# Mutations in a minibinder against a YdhG-like domain-containing protein

The target is a YdhG-like domain-containing protein.

Target sequence: MENSIINPLQHYYEKQETATRECLLALKSIVLSVDENIVYKRKYQIPFFCYNELNLGFLWVHRKKIIVGFVEDKRFSSFNVERKKHSITTLEVNPLDDIPVDEIKQAFRQLITKYKH

Starting binder sequence: QNVFKTVMQLALLMEELEGANPREAVVVLREAIQILKGLKRSGLGTDRTSYNIYRHPYRVLERALRRMPGNPEVRRLAREARRLAEQLLAQ

Computed backbone of the complex, before any changes:
Amino acid sequence: MENSIINPLQHYYEKQETATRECLLALKSIVLSVDENIVYKRKYQIPFFCYNELNLGFLWVHRKKIIVGFVEDKRFSSFNVERKKHSITTLEVNPLDDIPVDEIKQAFRQLITKYKH
Amino acid sequence: QNVFKTVMQLALLMEELEGANPREAVVVLREAIQILKGLKRSGLGTDRTSYNIYRHPYRVLERALRRMPGNPEVRRLAREARRLAEQLLAQ
């Protein structure tokens, strides 16, 4: 419990090669900087981001690349009880290359705008 | 990567069952069945993360069945979803 509360993903980061771990931590900081209401947590054993209980995004390490996931959580629509599929798009980040910071921030801002109505 | 996205979509969709009333559950289960039919054609792949995520929807189905035992349409759809999910695990 304490490790999960204080640093729930410590093992996930520490098992990575240095470049991947540093890139993951930079990505975490970038996403959290988009909005103060973004909640960072461990979900499905990977780093996940939520906005007001709605799924927002995730970071998935696959074959030494980082897949940044953008989740459009269809539950945000309180106007329509008929639900549609959650939409997931992805962006691949090579830990050895520059992070496309503005592209990532803008994608998450667009999602948050939808969640705000 | 396509399998991962599909399994993640299924997992996120199945989260909606946790608080759903029977009408909402029918809608979710119909969508989940379509996703499961697609996964049956492609398989779960060999990616460990996708496999770990896939087990989550199975547990949610079991909880939904226990919570809504009296609704025949929910039971029928949940049993169909479970049948498809079990076939995937047998592959």

Every structure and every verdict on binding here comes from a computed prediction of the interface, not from a measurement.

## T49F

What happens when T49, in the binder's third helix, becomes phenylalanine?

Predicted affinity is about the same, so the starting design remains the reference, the best so far. Threonine touches and hydrogen-bonds to target W60, whereas phenylalanine finds no lasting partner, and binder I53 leaves target Y44. These contacts appear dispensable here.

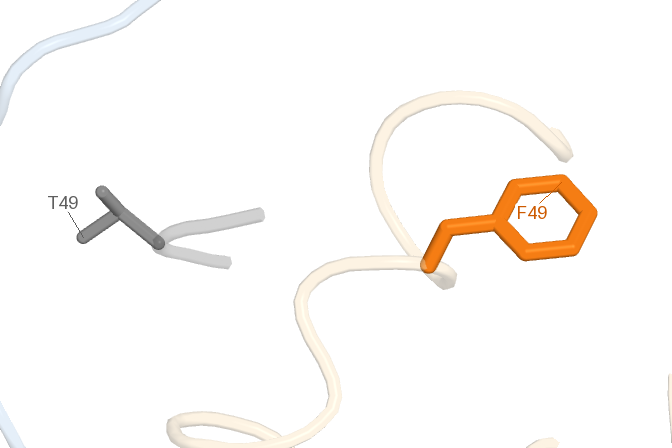
T49F, with the old binder overlaid on the new pose: old side chain gray, new one orange, and no target residue (blue elsewhere) near enough to draw. The close-ups each come from a single predicted structure, whose polar contacts are dashed; the text counts only contacts that most of the models share.

## E15Y

How does tyrosine fare in place of E15, in the binder's first helix?

It is predicted to impair binding severely and is dropped. Glutamate forms a salt bridge with target K43 and hydrogen bonds with target Y44 and N55, while the mutant cannot be placed reliably. A bulky, neutral ring is probably a poor substitute for a carboxylate in this polar patch.

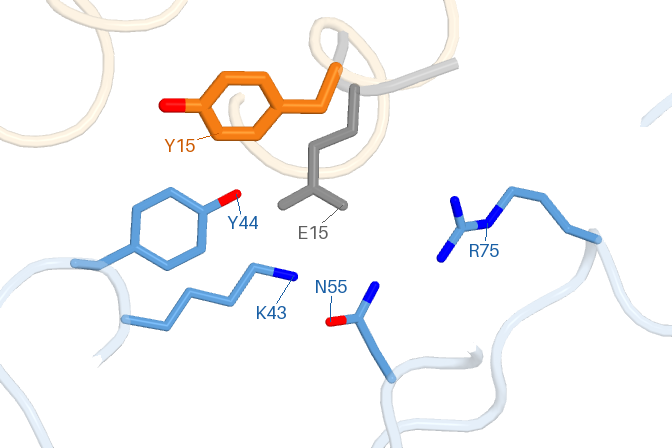
E15Y overlaid on the reference pose, with target K43, Y44, N55 and R75.

## M8L

What does leucine do at binder position 8, also in helix 1?

Predicted affinity hardly moves, and the reference keeps methionine. Both side chains nestle against target Y44, F48, F58 and I88, suggesting that this hydrophobic patch accepts either. Binder E15 loses its hydrogen bond to target N55 at no evident cost.

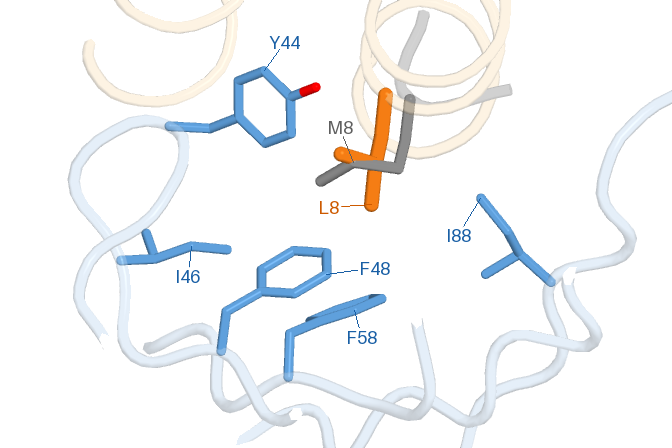
M8L among target Y44, I46, F48, F58 and I88.

## L12H

What if binder L12, a turn further along, becomes histidine?

Predicted affinity falls steeply, so leucine stays. It lies against target N55, V71, H86 and I88, with a backbone hydrogen bond to H86. Histidine yields no dependable bound arrangement, perhaps because its polar ring suits the hydrophobic V71 and I88 poorly.

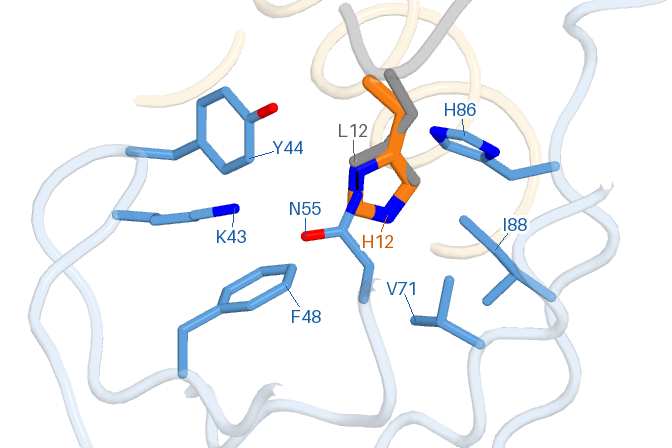
L12H with target residues including N55, V71, H86 and I88.

## L12R

And what about arginine at the same position?

This mutation is also predicted to impair binding greatly and is discarded. How the mutant sits is uncertain, but a long, charged side chain plausibly cannot replace leucine's fit against target V71 and I88.

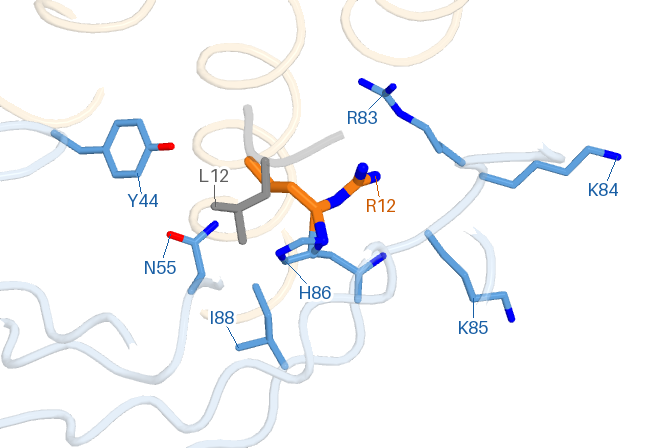
L12R with target residues including Y44, N55, H86 and I88.

## D47S/T49Y/I53Q

How does the binder respond to D47S in a loop, together with T49Y/I53Q in helix 3?

Predicted affinity falls, and the reference stands. Binder D47 and T49 originally touch target W60, and I53 touches target Y44. The new design has no trustworthy placement. Disturbed packing around these aromatic rings may be responsible, but no single mutation can be blamed.

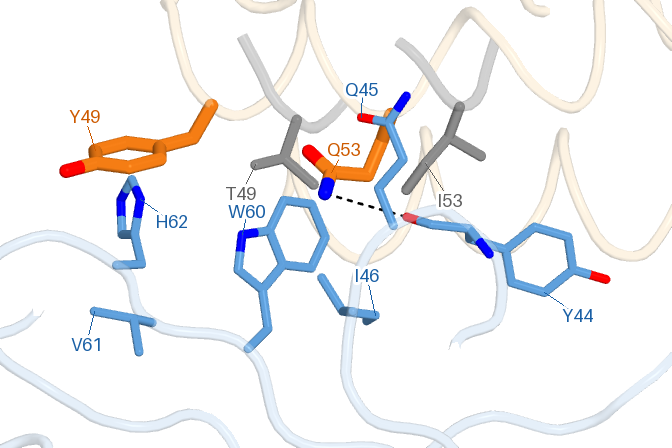
T49Y/I53Q with target Y44, Q45, I46, W60, V61 and H62.

## Q1N/L12F/E15W

What comes of combining Q1N at the binder's N-terminus with L12F/E15W in helix 1?

Predicted affinity falls sharply, and none is kept. Q1 only grazes target W60 and I67, whereas L12 packs against the target and E15 pairs with target K43. The mutant's binding mode is unresolved. Earlier losses at positions 12 and 15 make the new aromatics the likelier causes.

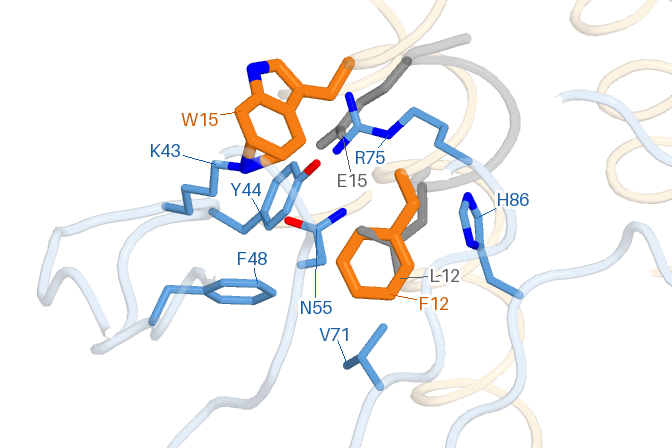
L12F/E15W with target residues including K43, Y44, N55, V71 and H86.

## Q9F

What is the effect of phenylalanine in place of binder Q9, in helix 1?

Predicted binding is essentially unchanged, and the reference retains glutamine. The side chain trades contact with target I88 for contact with target H86, with no apparent advantage to either.

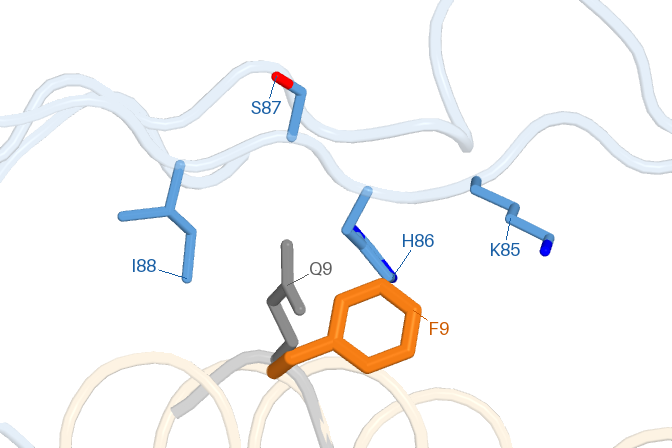
Q9F beside target K85, H86, S87 and I88.

## K5E

What follows from reversing the charge at binder position 5, early in helix 1?

K5E is predicted to improve binding greatly, and this design becomes the reference. Lysine rests only against target I88. Glutamate lies along target I88, T89 and T90 and hydrogen-bonds to both the backbone and side chain of T90, probably anchoring the helix to this strand.

The binder also shifts. Its N2 gains a hydrogen bond to target T90, and its F4 moves from target F58 to H62 and I67. Binder Q9 and L12 lose touch with target I88 and N55, respectively.

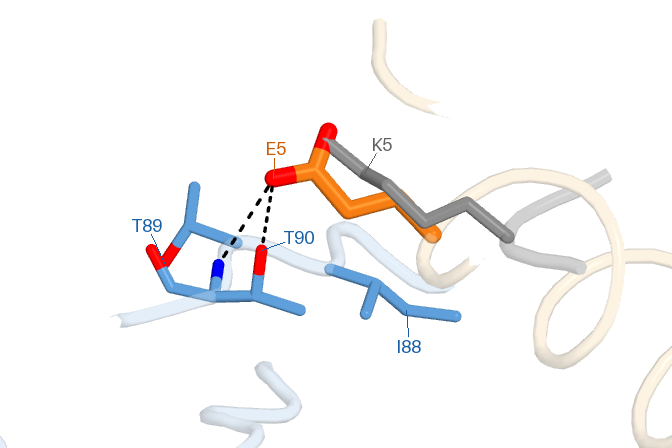
K5E beside target I88, T89 and T90.

## N2L/E5P/E31R

How do N2L in the binder's opening loop, E5P in helix 1 and E31R in helix 2 fare together?

Predicted affinity falls far below that of the K5E reference, which stays. As the binder repositions, positions 2 and 5 lose their hydrogen bonds to target T90: leucine turns to target W60 and H62, and proline merely touches T90. Position 31 exchanges a salt bridge with target R83 for a hydrogen bond to the backbone of target E82, lying against R83 and K84. The lost polar pairings may explain the fall, though their shares cannot be separated.

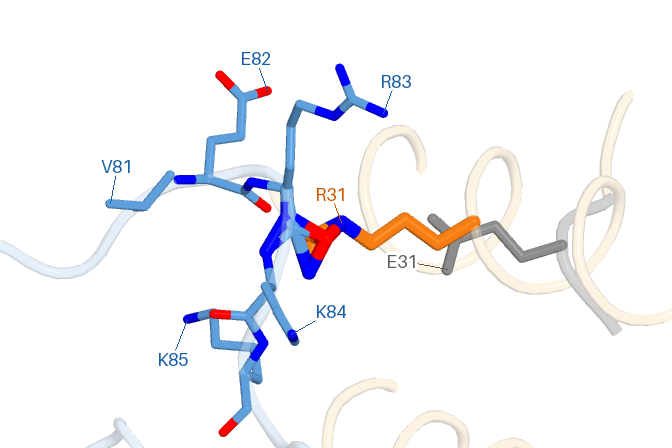
E31R beside target V81, E82, R83, K84 and K85.

## A11G/Q34R/P57S

What happens with A11G, Q34R and P57S, in binder helices 1, 2 and 3?

Predicted affinity rises, and all three join the reference. G11 keeps the backbone hydrogen bond to target Y44 but gives up alanine's packing there. Positions 34 and 57 have no persistent target contact before or after.

The binder resettles, bringing its F4, Q9 and L12 against target F58, I88 and V71, respectively. Its N2 releases target T90, and F4 leaves target H62 and I67. Removing a proline may steady helix 3, but the credit belongs to the set.

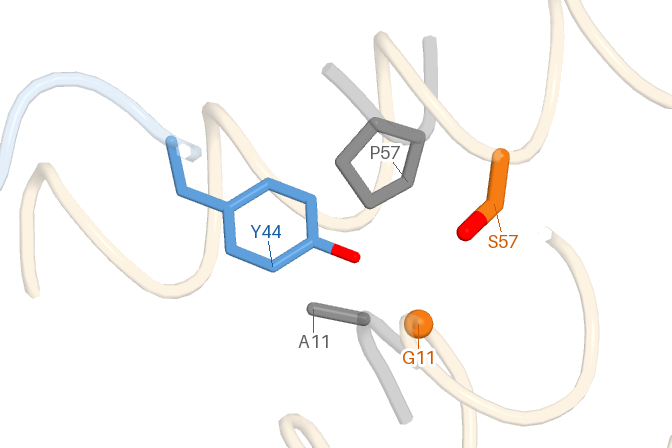
A11G/P57S with target Y44.

## V28I

What does one extra carbon do when binder V28, in helix 2, becomes isoleucine?

The mutation is predicted to improve binding and is carried into the reference. Neither side chain consistently touches the target. Elsewhere, binder N2 regains target T90 and binder F4 returns from target F58 to H62 and I67, while binder L12 and E15 lose packing against target Y44 and K43, respectively. The effect may be indirect, as these contacts do not clearly explain it.

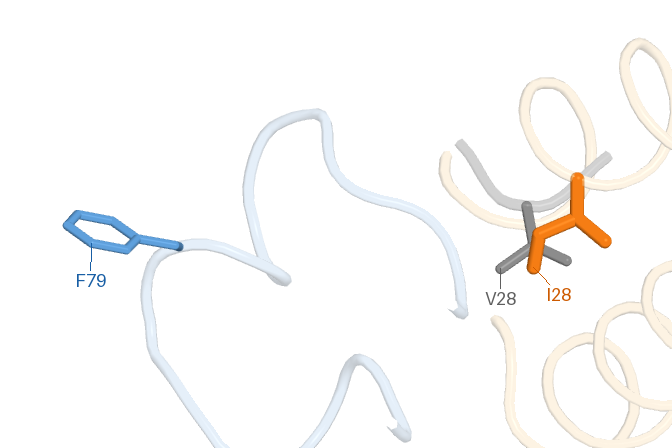
V28I with target F79.

## E5D

How does aspartate compare with glutamate at binder position 5?

Predicted affinity falls, so E5 stays. Aspartate touches target I88 but loses T89 and the hydrogen bonds to T90, although binder L12 picks up target N55. The charge is the same, which suggests that the shorter side chain lacks the reach.

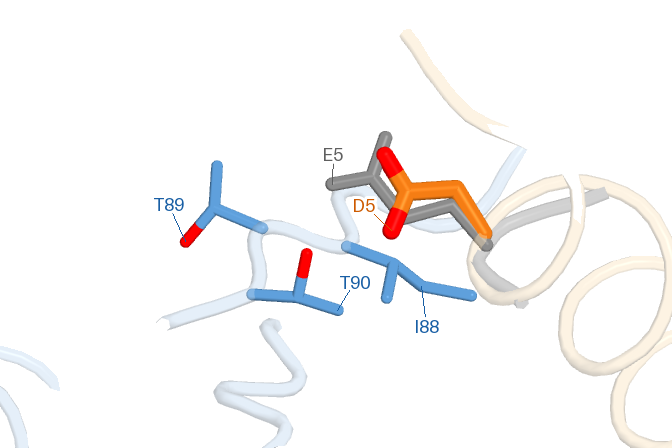
E5D beside target I88, T89 and T90.

## T49W

What if binder T49, in helix 3, becomes tryptophan?

The design is predicted to impair binding severely and is set aside. In the reference, threonine sits against target I46 and W60. Tryptophan keeps both and adds target Y12, Q45 and a hydrogen bond to the backbone of V61. These contacts do not explain the loss. Phenylalanine is tolerated in the starting design, so a blanket rule against aromatics does not fit either.

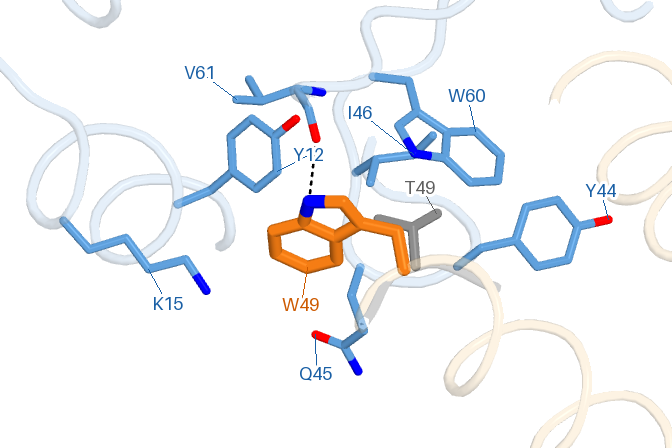
T49W with target residues including Y12, Q45, I46, W60 and V61.

## E5Q

How does glutamine, the amide counterpart of glutamate, perform at binder position 5?

Predicted affinity falls a long way, and the reference is unchanged. Glutamine touches target I88 and hydrogen-bonds to its backbone, but abandons T89 and T90. Binder I53 also leaves target W60, while binder L12 gains target N55. Taken with E5D, this suggests that engaging T90 takes both glutamate's length and its carboxylate.

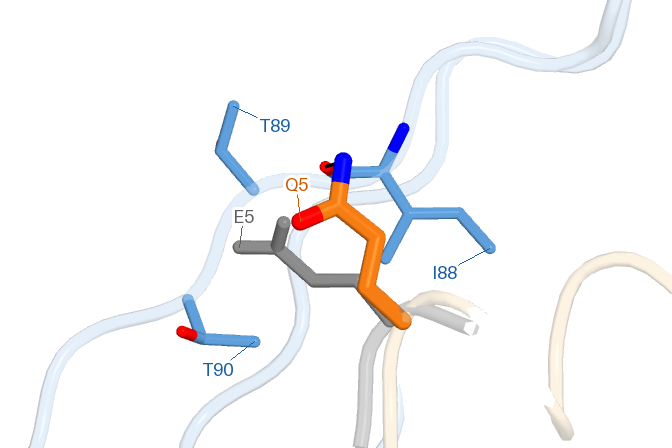
E5Q beside target I88, T89 and T90.

## V7W/N52L/H56L

What results from V7W in the binder's helix 1, along with N52L/H56L in helix 3?

Together they are predicted to impair binding greatly, and none is retained. Position 7 loses contact with target W60. L52 still touches target Q45 but lacks asparagine's packing against target Y44 and its hydrogen bond to that backbone, while L56 stays on Y44. Binder N2 releases target T90, binder F4 slips back to target F58, and binder L12 gains target N55 and a backbone hydrogen bond to H86. The losses at positions 7 and 52 are plausible causes, but neither is tested alone.

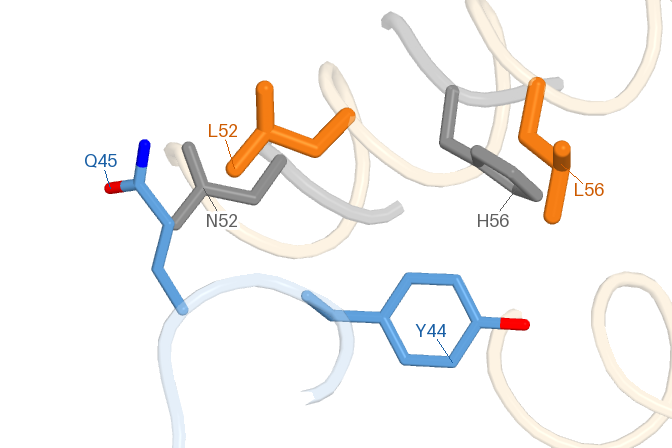
N52L/H56L beside target Y44 and Q45.

## K5E/A11G/V28I/Q34R/P57S

Which design ranks highest overall?

It is the reference established by V28I, which carries K5E/A11G/V28I/Q34R/P57S. Its predicted affinity is far above that of the start, and its interface is modelled with confidence.

Final sequence: QNVFETVMQLGLLMEELEGANPREAVVILREAIRILKGLKRSGLGTDRTSYNIYRHSYRVLERALRRMPGNPEVRRLAREARRLAEQLLAQ

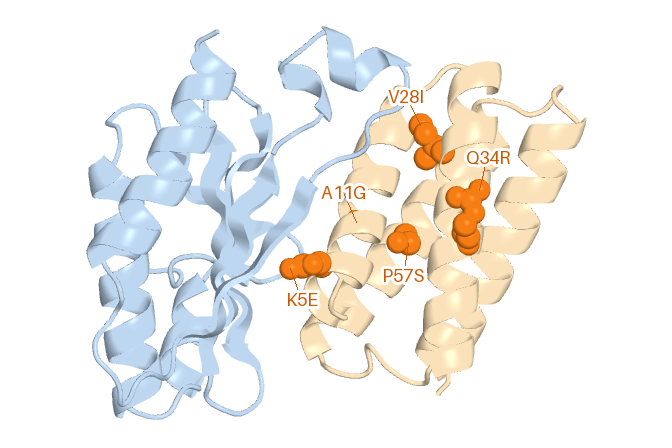
The whole final complex, with the target pale blue, the binder pale orange and side chains that differ from the start as orange spheres.

What does this target want from a binder?

The predictions favor a first helix with a hydrophobic middle and a glutamate on either side. Binder E5 hydrogen-bonds to target T90, and binder E15 pairs with target K43. Between them, methionine or leucine at position 8 fits against target Y44, F48, F58 and I88, and leucine at 12 meets target H86 and I88. Binder F4, V7, D47 and T49 gather around target W60, while binder N52, I53 and H56 meet target Y44. Binder I28 and the G11/R34/S57 set are also favored, despite little direct contact.

The predictions argue against lysine, aspartate or glutamine at binder position 5, histidine or arginine at 12, tyrosine at 15 and tryptophan at 49. They favor side chains of suitable length and chemistry over those that simply touch more of the target.